The target was a heme-binding protein from Pseudomonadota: MAETEQFLKLTHEGALTALNAGITKAAEMNQPQCISIVDNGGNLLAFIRMNGAFHMSMETSIRKARTAACYGDPSGGLMEGVDIKLAIGTDGQRINLPGGLPIIVDGHCIGGVGVGSGTGEQDREVAAAAIAAIPSSMSF

The starting design was a minibinder of 71 residues: SDDEVEYRIGGVVYIFSIVVKDGRRYLYVEIRPEDDDDPYEILIVITEQESDEPTDEIIKELNDLVKKLKL

A model of the two together, with the target as the first chain:
């Protein structure tokens, strides 16, 4: 199997499950959020803007999700200087802001979650709740 | 548009339409609380789905969401 390998794909049903868990957490915190779920290529699978959440977070939640999925790590952990080069090199589609978490199942990064409109801590907390709803996902 | 569908459930209005972005089809859903101009906005990918109609699973998830948000 040297030239090819099997992989896991996050389905839209799985993305909806994650999205609903994130929404539930945001509601419990009384904090409206934008929550984006992307696949391993950074393609949007599911999204919500809760009323009251910032419209700008529609864009930043997606880009946080893409950043986390791309690196297989929480967004916001890049070194100073590397972060701006990443943003420039990806035409703004990857950003060094906290609130994104990768979805990792059985060692495969199958996607990412990005959350905006709260504090960085709140955003991360909502993202963690979202990925926890995916069976066997890695905790962050 | 002619693709827009409206449902009313317990004072909550759902408006469904189809959005195409980056070669992918999405079900776009507005959930509008009574007397509020700032809807919840949801996108759900349906590219692999043959029909543009929301599936029973999608409808169930949206109804569950409305209950959780106490809309």
């Amino acid at each position: 199997m040297a030239e090819t390998e099997q992989f896991l794909k996050l389905t839209h049903e799985g993305a909806l499950t994650a999205l609903n868990a994130g929404i539930t957490k945001a509601a419990e915190m009384n904090q409206p959020q934008c929550i984006s779920i992307v696949d391993n290529g950074g393609n949007l699978l599911a999204f919500i803007r809760m009323n009251g959440a910032f419209h700008m977070s529609m864009e930043t939640s997606i880009r946080k999700a893409r950043t986390a999925a791309c690196y297989g790590d929480p967004s916001g952990g890049l070194m100073e200087g590397v972060d701006i080069k990443l943003a420039i090199g990806t035409d703004g589609q990857r950003i060094n802001l906290p609130g994104g978490l990768p979805i990792i199942v059985d060692g495969h990064c199958i996607g990412g979650v990005g959350v905006g409109s709260g504090t960085g801590e709140q955003d991360r907390e909502v993202a963690a709740a979202a990925i926890a709803a995916i069976p066997s996902s890695m905790s962050f | 548009s002619d693709d827009e569908v409206e449902y009313r459930i317990g004072g909550v209005v759902y408006i469904f339409s189809i959005v195409v972005k980056d070669g992918r089809r999405y079900l776009y859903v507005e959930i509008r609380p009574e007397d509020d101009d700032d809807p919840y906005e949801i996108l759900i990918v349906i590219t692999e789905q043959e029909s543009d109609e929301p599936t029973d699973e999608i409808i169930k998830e949206l109804n569950d969401l409305v209950k959780k948000l106490k809309l």

The site centered on a target strand running from L45 to R49, flanked by loops bearing N43 and L44 at one end and M50, N51 and G52 at the other. The binder's fourth strand paired with it through backbone hydrogen bonds from E41, L43 and V45. Alongside, the binder's helix lay against a helical face of the target that included L16, L19, N20, I23 and T24. All structures and binding outcomes described here were computed, and none was measured.

Each variant was compared with the parent, meaning the best design up to that point. The first carried E41M. Besides pairing backbones with target R49, binder E41 formed a salt bridge with that arginine. The edit was predicted to destabilize the complex severely and was discarded. The variant could not be placed reliably on the target, but a likely cause was that methionine has no charge to offer R49.

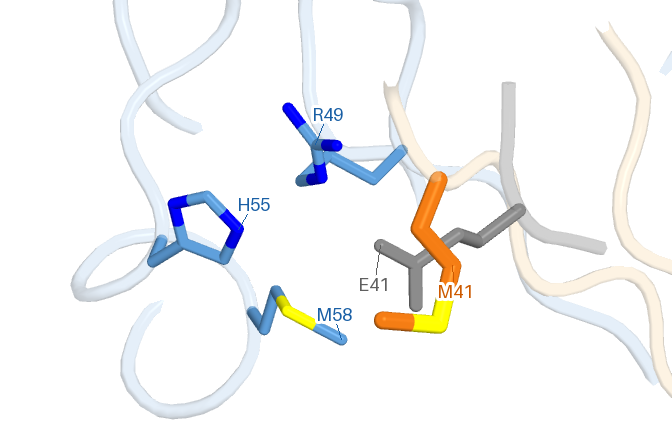
E41M is shown on the parent's pose near target R49, H55 and M58, with the old side chain gray, the new one orange and target residues blue. Throughout, dashed lines are the polar contacts of just the one model drawn; the text follows the consensus of the predictions, so the two can differ.

Y26F/L43Y altered two binder strands. Y26 lay against target L44 and hydrogen-bonded to its backbone, while L43 rested on target F47. Predicted affinity fell, and the parent was retained. No dependable model of the complex emerged. Removing the hydroxyl at position 26 or adding bulk at 43 could each have been responsible.

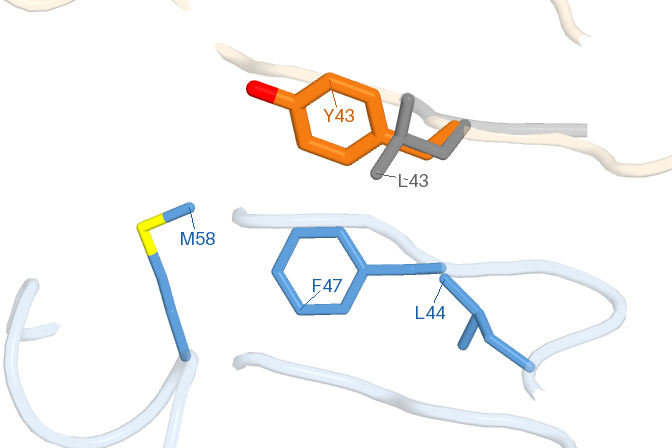
L43Y is shown with target L44, F47 and M58.

V45N replaced a valine that touched target H12 and L45 and paired with the L45 backbone. Predicted binding was essentially unchanged, so the parent stayed. Asparagine preserved the contacts with L45 and exchanged the packing on H12 for a hydrogen bond to the target L44 backbone, apparently an even trade.

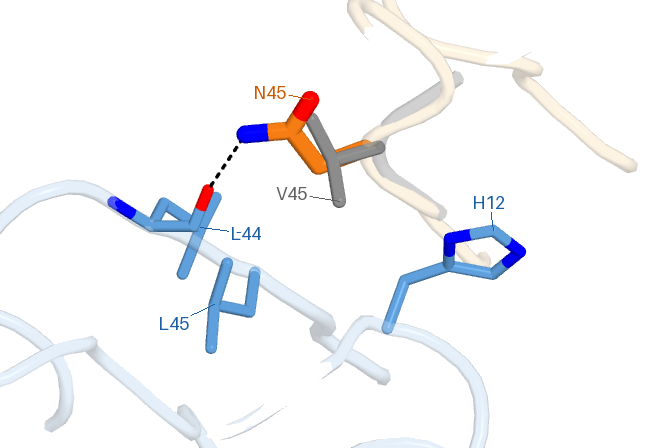
V45N is shown with target H12, L44 and L45.

E41A cut the glutamate facing target R49 back to a methyl group. Predicted affinity fell steeply, and the edit was dropped. The binder's placement was again uncertain. Alanine is small and unlikely to crowd its neighbors, so the missing salt bridge was the simplest explanation.

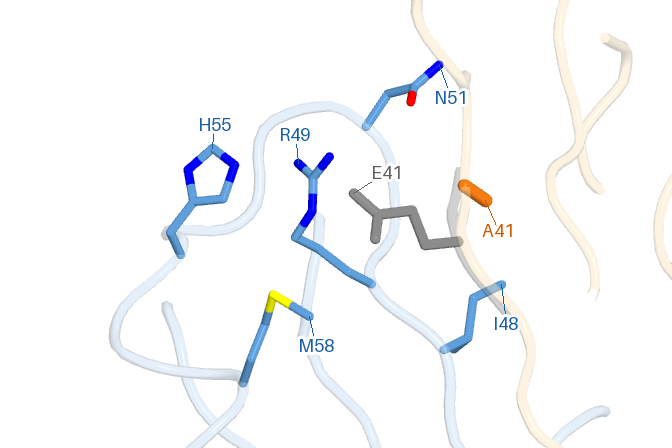
E41A is shown with target I48, R49, N51, H55 and M58.

Y40V/V45N combined the earlier edit opposite target L45 with replacement of a fourth-strand tyrosine lying across target I48, M50 and N51. The pair was predicted to improve binding, and this variant became the parent. V40 touched I48 and N51, N45 behaved as before, and binder L65 now reached I48. Since V45N alone had been neutral, the gain pointed to Y40V, at least in the presence of N45. A compact side chain suited to a strand may have let the helix settle against the target.

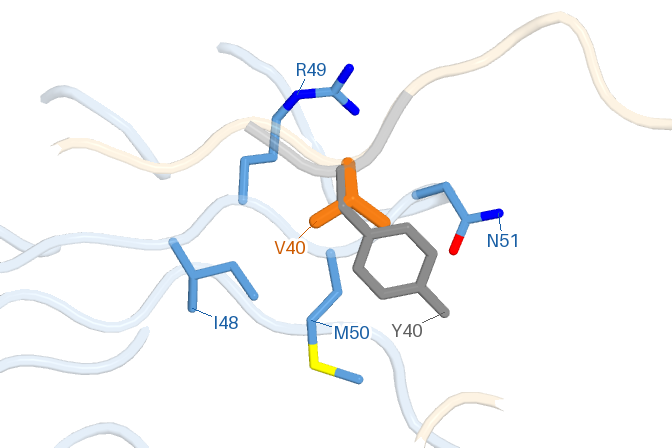
Y40V is shown with target I48, R49, M50 and N51.

L43V shortened a leucine that, in the new parent, lay against target L44 and F47. Predicted affinity held level, and leucine was kept. Valine reached both residues and maintained the backbone pairing with F47, although binder Y26 lost its hydrogen bond to L44. A smaller aliphatic side chain seemed sufficient to cover this nonpolar patch.

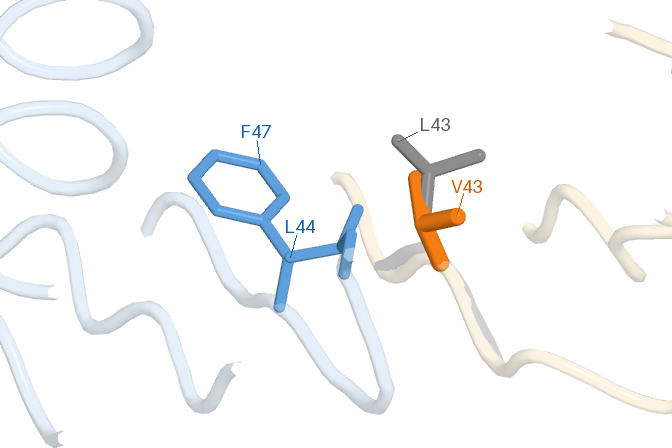
L43V is shown with target L44 and F47.

V40I/E41D lengthened the side chain touching target I48 and N51 and shortened the one bridging to target R49. This variant was predicted to impair binding and was set aside. I40 had the same partners as valine, and D41 kept the salt bridge and backbone pairing but no longer packed against R49. Binder L65 also lost contact with I48. Aspartate may have been too short to lie along the arginine, or isoleucine may have displaced the helix; the two effects were not separated.

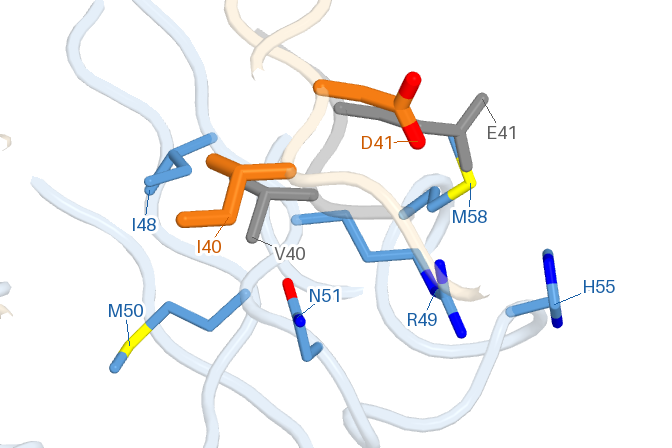
V40I/E41D is shown with target I48, R49, M50, N51, H55 and M58.

V40D/L43F put an acid in place of the valine beside target I48 and N51, and a ring in place of the leucine on target L44 and F47. A large fall in predicted affinity left the parent in place. D40 hydrogen-bonded to the N51 backbone but left I48, while F43 held on to F47 but left L44. In the binder helix, L65 and K68 lost their packing on target I48 and T24, and E57 approached the like charge of target E13. A charge beside nonpolar I48 was plausibly costly, though the ring could also have contributed.

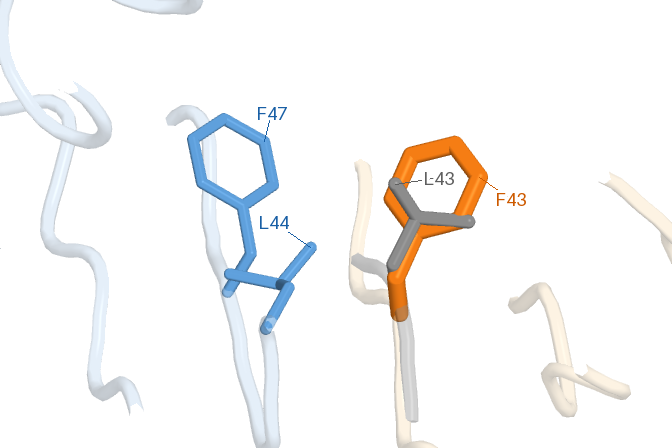
L43F is shown with target L44 and F47.

D36N/D38L removed two charges from the loop preceding the binder's fourth strand. D36 only grazed target N51, whereas D38 rested on N51, formed a salt bridge with target R49 and hydrogen-bonded to the target G52 backbone. Together the edits were predicted to destabilize the complex greatly, and neither was kept. No reliable pose was obtained, but leucine can make neither of the polar interactions of D38, which made that edit the likelier cause.

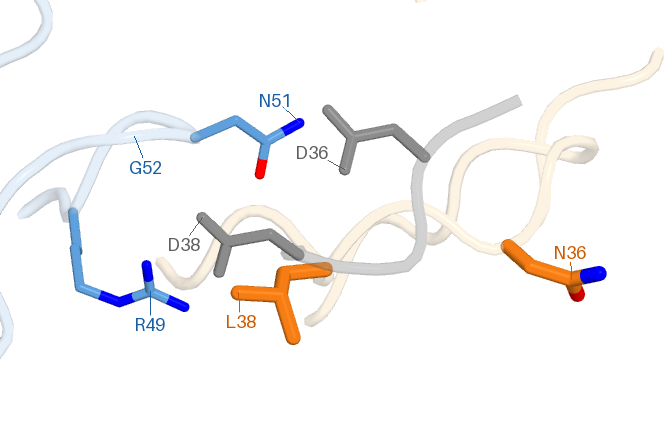
D36N/D38L is shown with target R49, N51 and G52.

E41W substituted a large aromatic side chain for the glutamate that lay along target R49 and paired with its charge. It was predicted to impair binding severely and was rejected. Tryptophan retained the backbone pairing and reached target M58, but gave up both the salt bridge and the packing on R49. As with methionine and alanine, loss of the acid was the probable reason, and a new nonpolar contact did not appear to compensate.

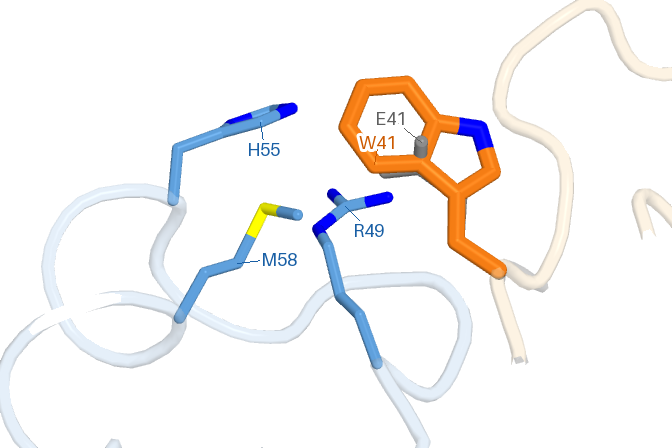
E41W is shown with target R49, H55 and M58.

D36N was then made alone, at the loop position that brushed target N51. It had no appreciable effect on predicted binding, and the parent stood. Asparagine made the same marginal contact. The charge at 36 thus seemed dispensable, strengthening the inference that D38L had caused the earlier loss.

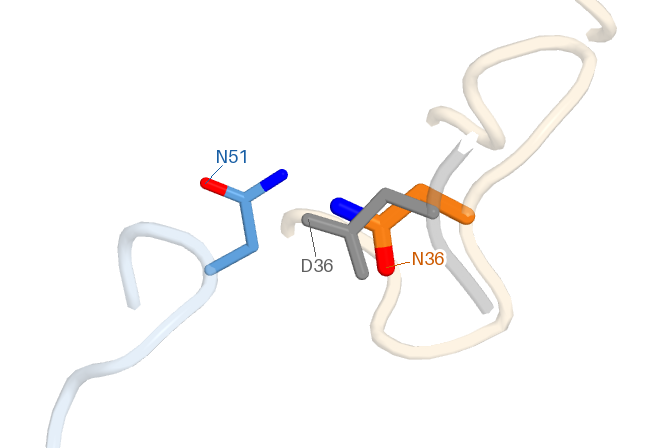
D36N is shown with target N51.

V40T exchanged a methyl group for a hydroxyl on the side chain touching target I48 and N51. Predicted affinity was about the same, so valine remained. Threonine stayed on I48 and added a hydrogen bond to the N51 backbone. Contacts shifted along the binder helix: E57 and E61 met target E13 and L16, while L65 and L69 left target I48 and I23. Being uncharged and shaped like valine probably allowed threonine to substitute.

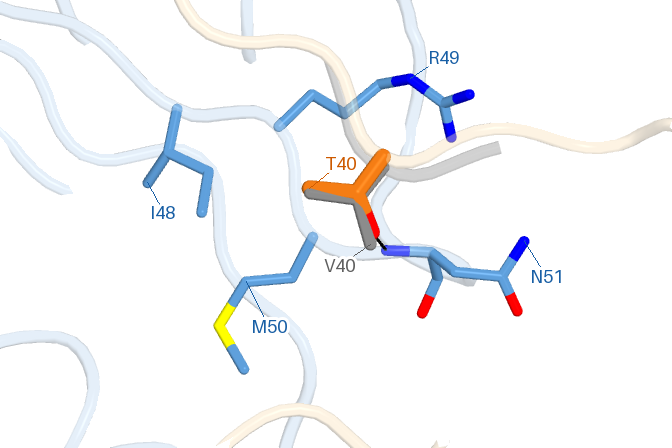
V40T is shown with target I48, R49, M50 and N51.

R24Q changed an arginine in the binder's third strand that lay against target N43 and hydrogen-bonded to it. The edit was predicted to stabilize the complex and was carried forward with Y40V/V45N. Glutamine still touched N43 but made no hydrogen bond, and binder E57 moved near the like-charged target E13. These contacts did not explain the gain.

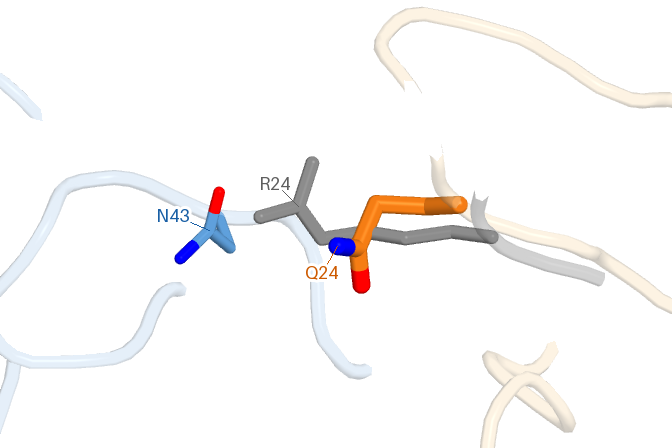
R24Q is shown with target N43.

E61F replaced a glutamate in the binder helix that hydrogen-bonded to target N20. Predicted affinity rose sharply, and the variant became the parent. The phenylalanine ring lay across target L16, L19, N20 and I23, and binder E57 also came to rest on L16. This face of the target helix was largely nonpolar, so covering it with a ring was probably worth much more than the glutamate's hydrogen bond.

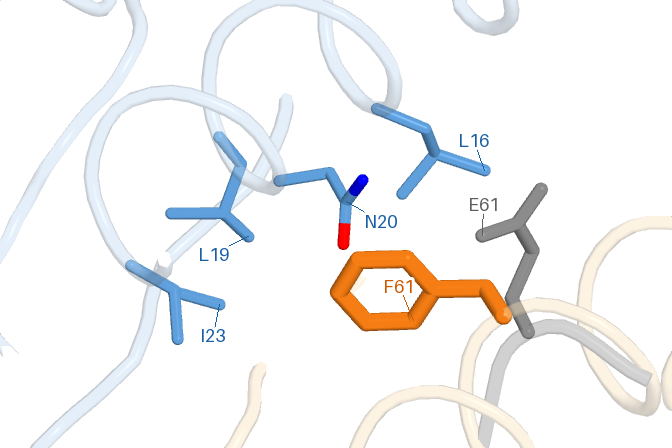
E61F is shown with target L16, L19, N20 and I23.

V40Q/N45I edited both ends of the paired strand, where V40 touched target I48 and N51 and N45 bonded to the backbones of target L44 and L45. The combination was predicted to impair binding greatly and was discarded. Q40 left I48 for target M50 and N51, hydrogen-bonding to the N51 backbone. I45 touched target H12 and L45, as the original valine had, but lacked the bond to L44. Binder L43 and F61 also lost contact with target L44 and I23. Uncovering I48, seen with V40D too, was one plausible cause, but neither edit was tested alone.

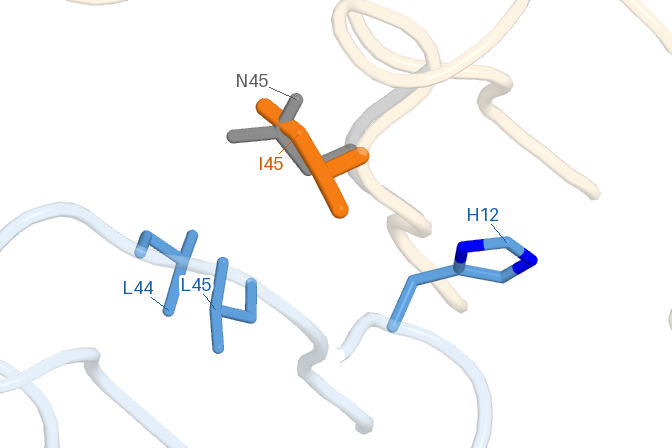
N45I is shown with target H12, L44 and L45.

D38K/E41F replaced both acids that formed salt bridges with target R49. Predicted affinity fell, and the parent was kept. K38 made only a backbone hydrogen bond to target N51, while F41 preserved the strand pairing and lay against R49. Losing the salt bridges probably accounted for the fall. It was milder than with the earlier uncharged replacements at 41, perhaps because this parent had F61 as an additional anchor.

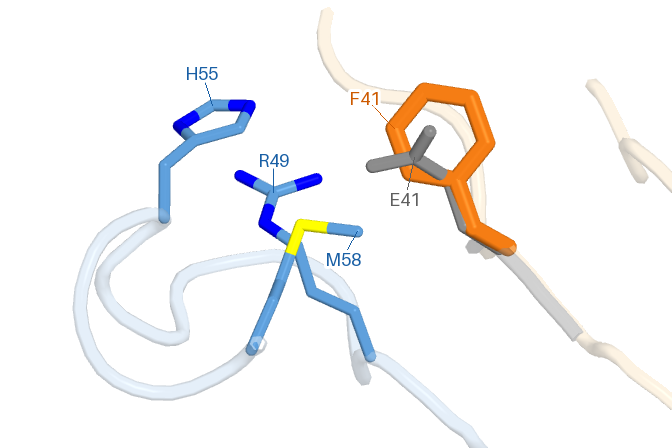
E41F is shown with target R49, H55 and M58.

L71N altered the binder's C-terminal residue, which had only a glancing contact with target N51. The edit was predicted to destabilize the complex and was not adopted. Asparagine had no consistent partner on the target, and binder K68 lost its packing on target T24. The leucine may have helped position the end of the helix, though the contacts gave little evidence of how.

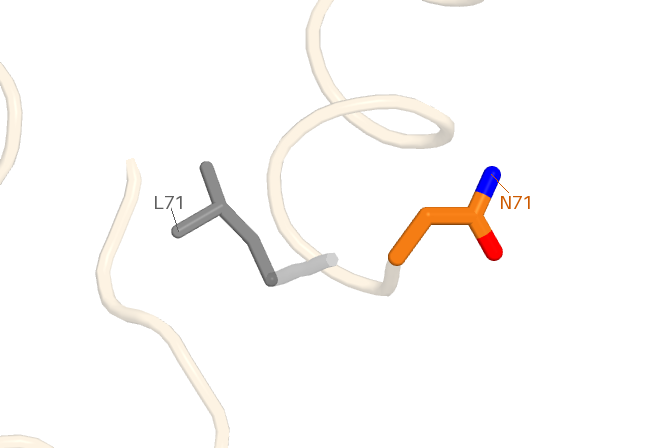
L71N is shown with the parent laid onto the variant's pose and no target residue near enough to be drawn.

D22G/Q24M changed a loop aspartate that just reached target R66 and the glutamine resting on target N43. Predicted binding scarcely moved, leaving the parent as it was. Glycine made no lasting target contact, and methionine took over the packing on N43. Unless the edits offset each other, neither the acid at 22 nor the amide at 24 was essential.

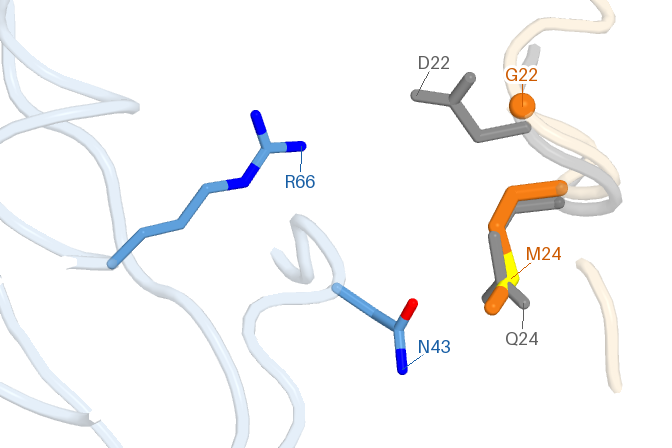
D22G/Q24M is shown with target N43 and R66.

L43I moved the branch point of the side chain lying on target L44 and F47. Predicted affinity was effectively unchanged, and leucine was retained. Isoleucine kept both contacts and the backbone pairing with F47. Together with L43V, this suggested that the patch accepted branched aliphatic side chains with little preference among them.

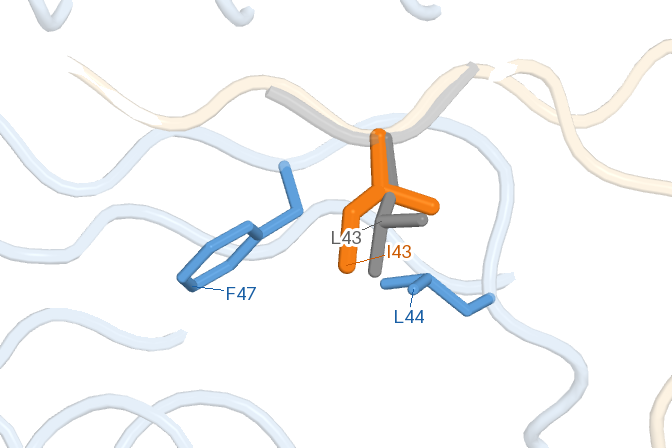
L43I is shown with target L44 and F47.

The best design overall carried R24Q/Y40V/V45N/E61F: SDDEVEYRIGGVVYIFSIVVKDGQRYLYVEIRPEDDDDPVEILINITEQESDEPTDEIIKFLNDLVKKLKL

Its interface was modelled with confidence, and it was predicted to bind far better than the starting design.

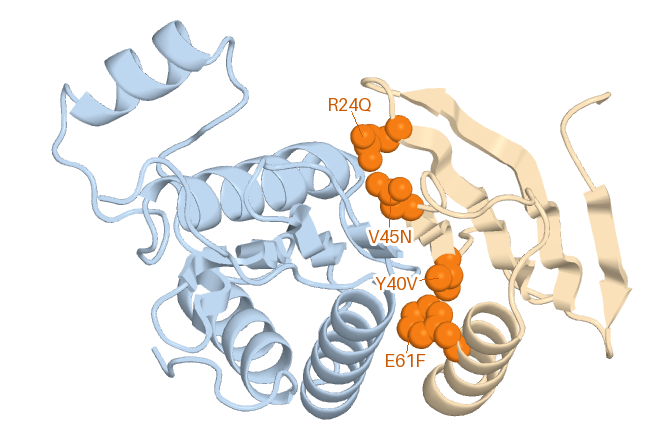
The whole final complex is shown with the target pale blue, the binder pale orange and the side chains of R24Q/Y40V/V45N/E61F as orange spheres.

The predictions favored a binder that paired a strand with target L45 to R49 and presented two acids, D38 and E41, to R49. Along that binder strand, they favored compact valine or threonine at 40 against target I48, and leucine, valine or isoleucine at 43 against target L44 and F47. Asparagine at 45 supplied a hydrogen bond to the target backbone but brought no predicted gain alone. On the binder helix, phenylalanine at 61 gave the largest predicted improvement, covering target L16, L19 and I23, with binder L65, K68 and L69 extending the contact. At binder position 24, uncharged glutamine was preferred to arginine, and methionine appeared acceptable.

The clearest thing to avoid, by these predictions, was removing the charge at binder position 41. Replacing D38 or turning the terminal leucine into asparagine also looked unfavorable. Aspartate or glutamine at 40, aspartate at 41, aromatic rings at 43 and loss of the Y26 hydroxyl all appeared in variants with lower predicted affinity, although each was seen only alongside another edit.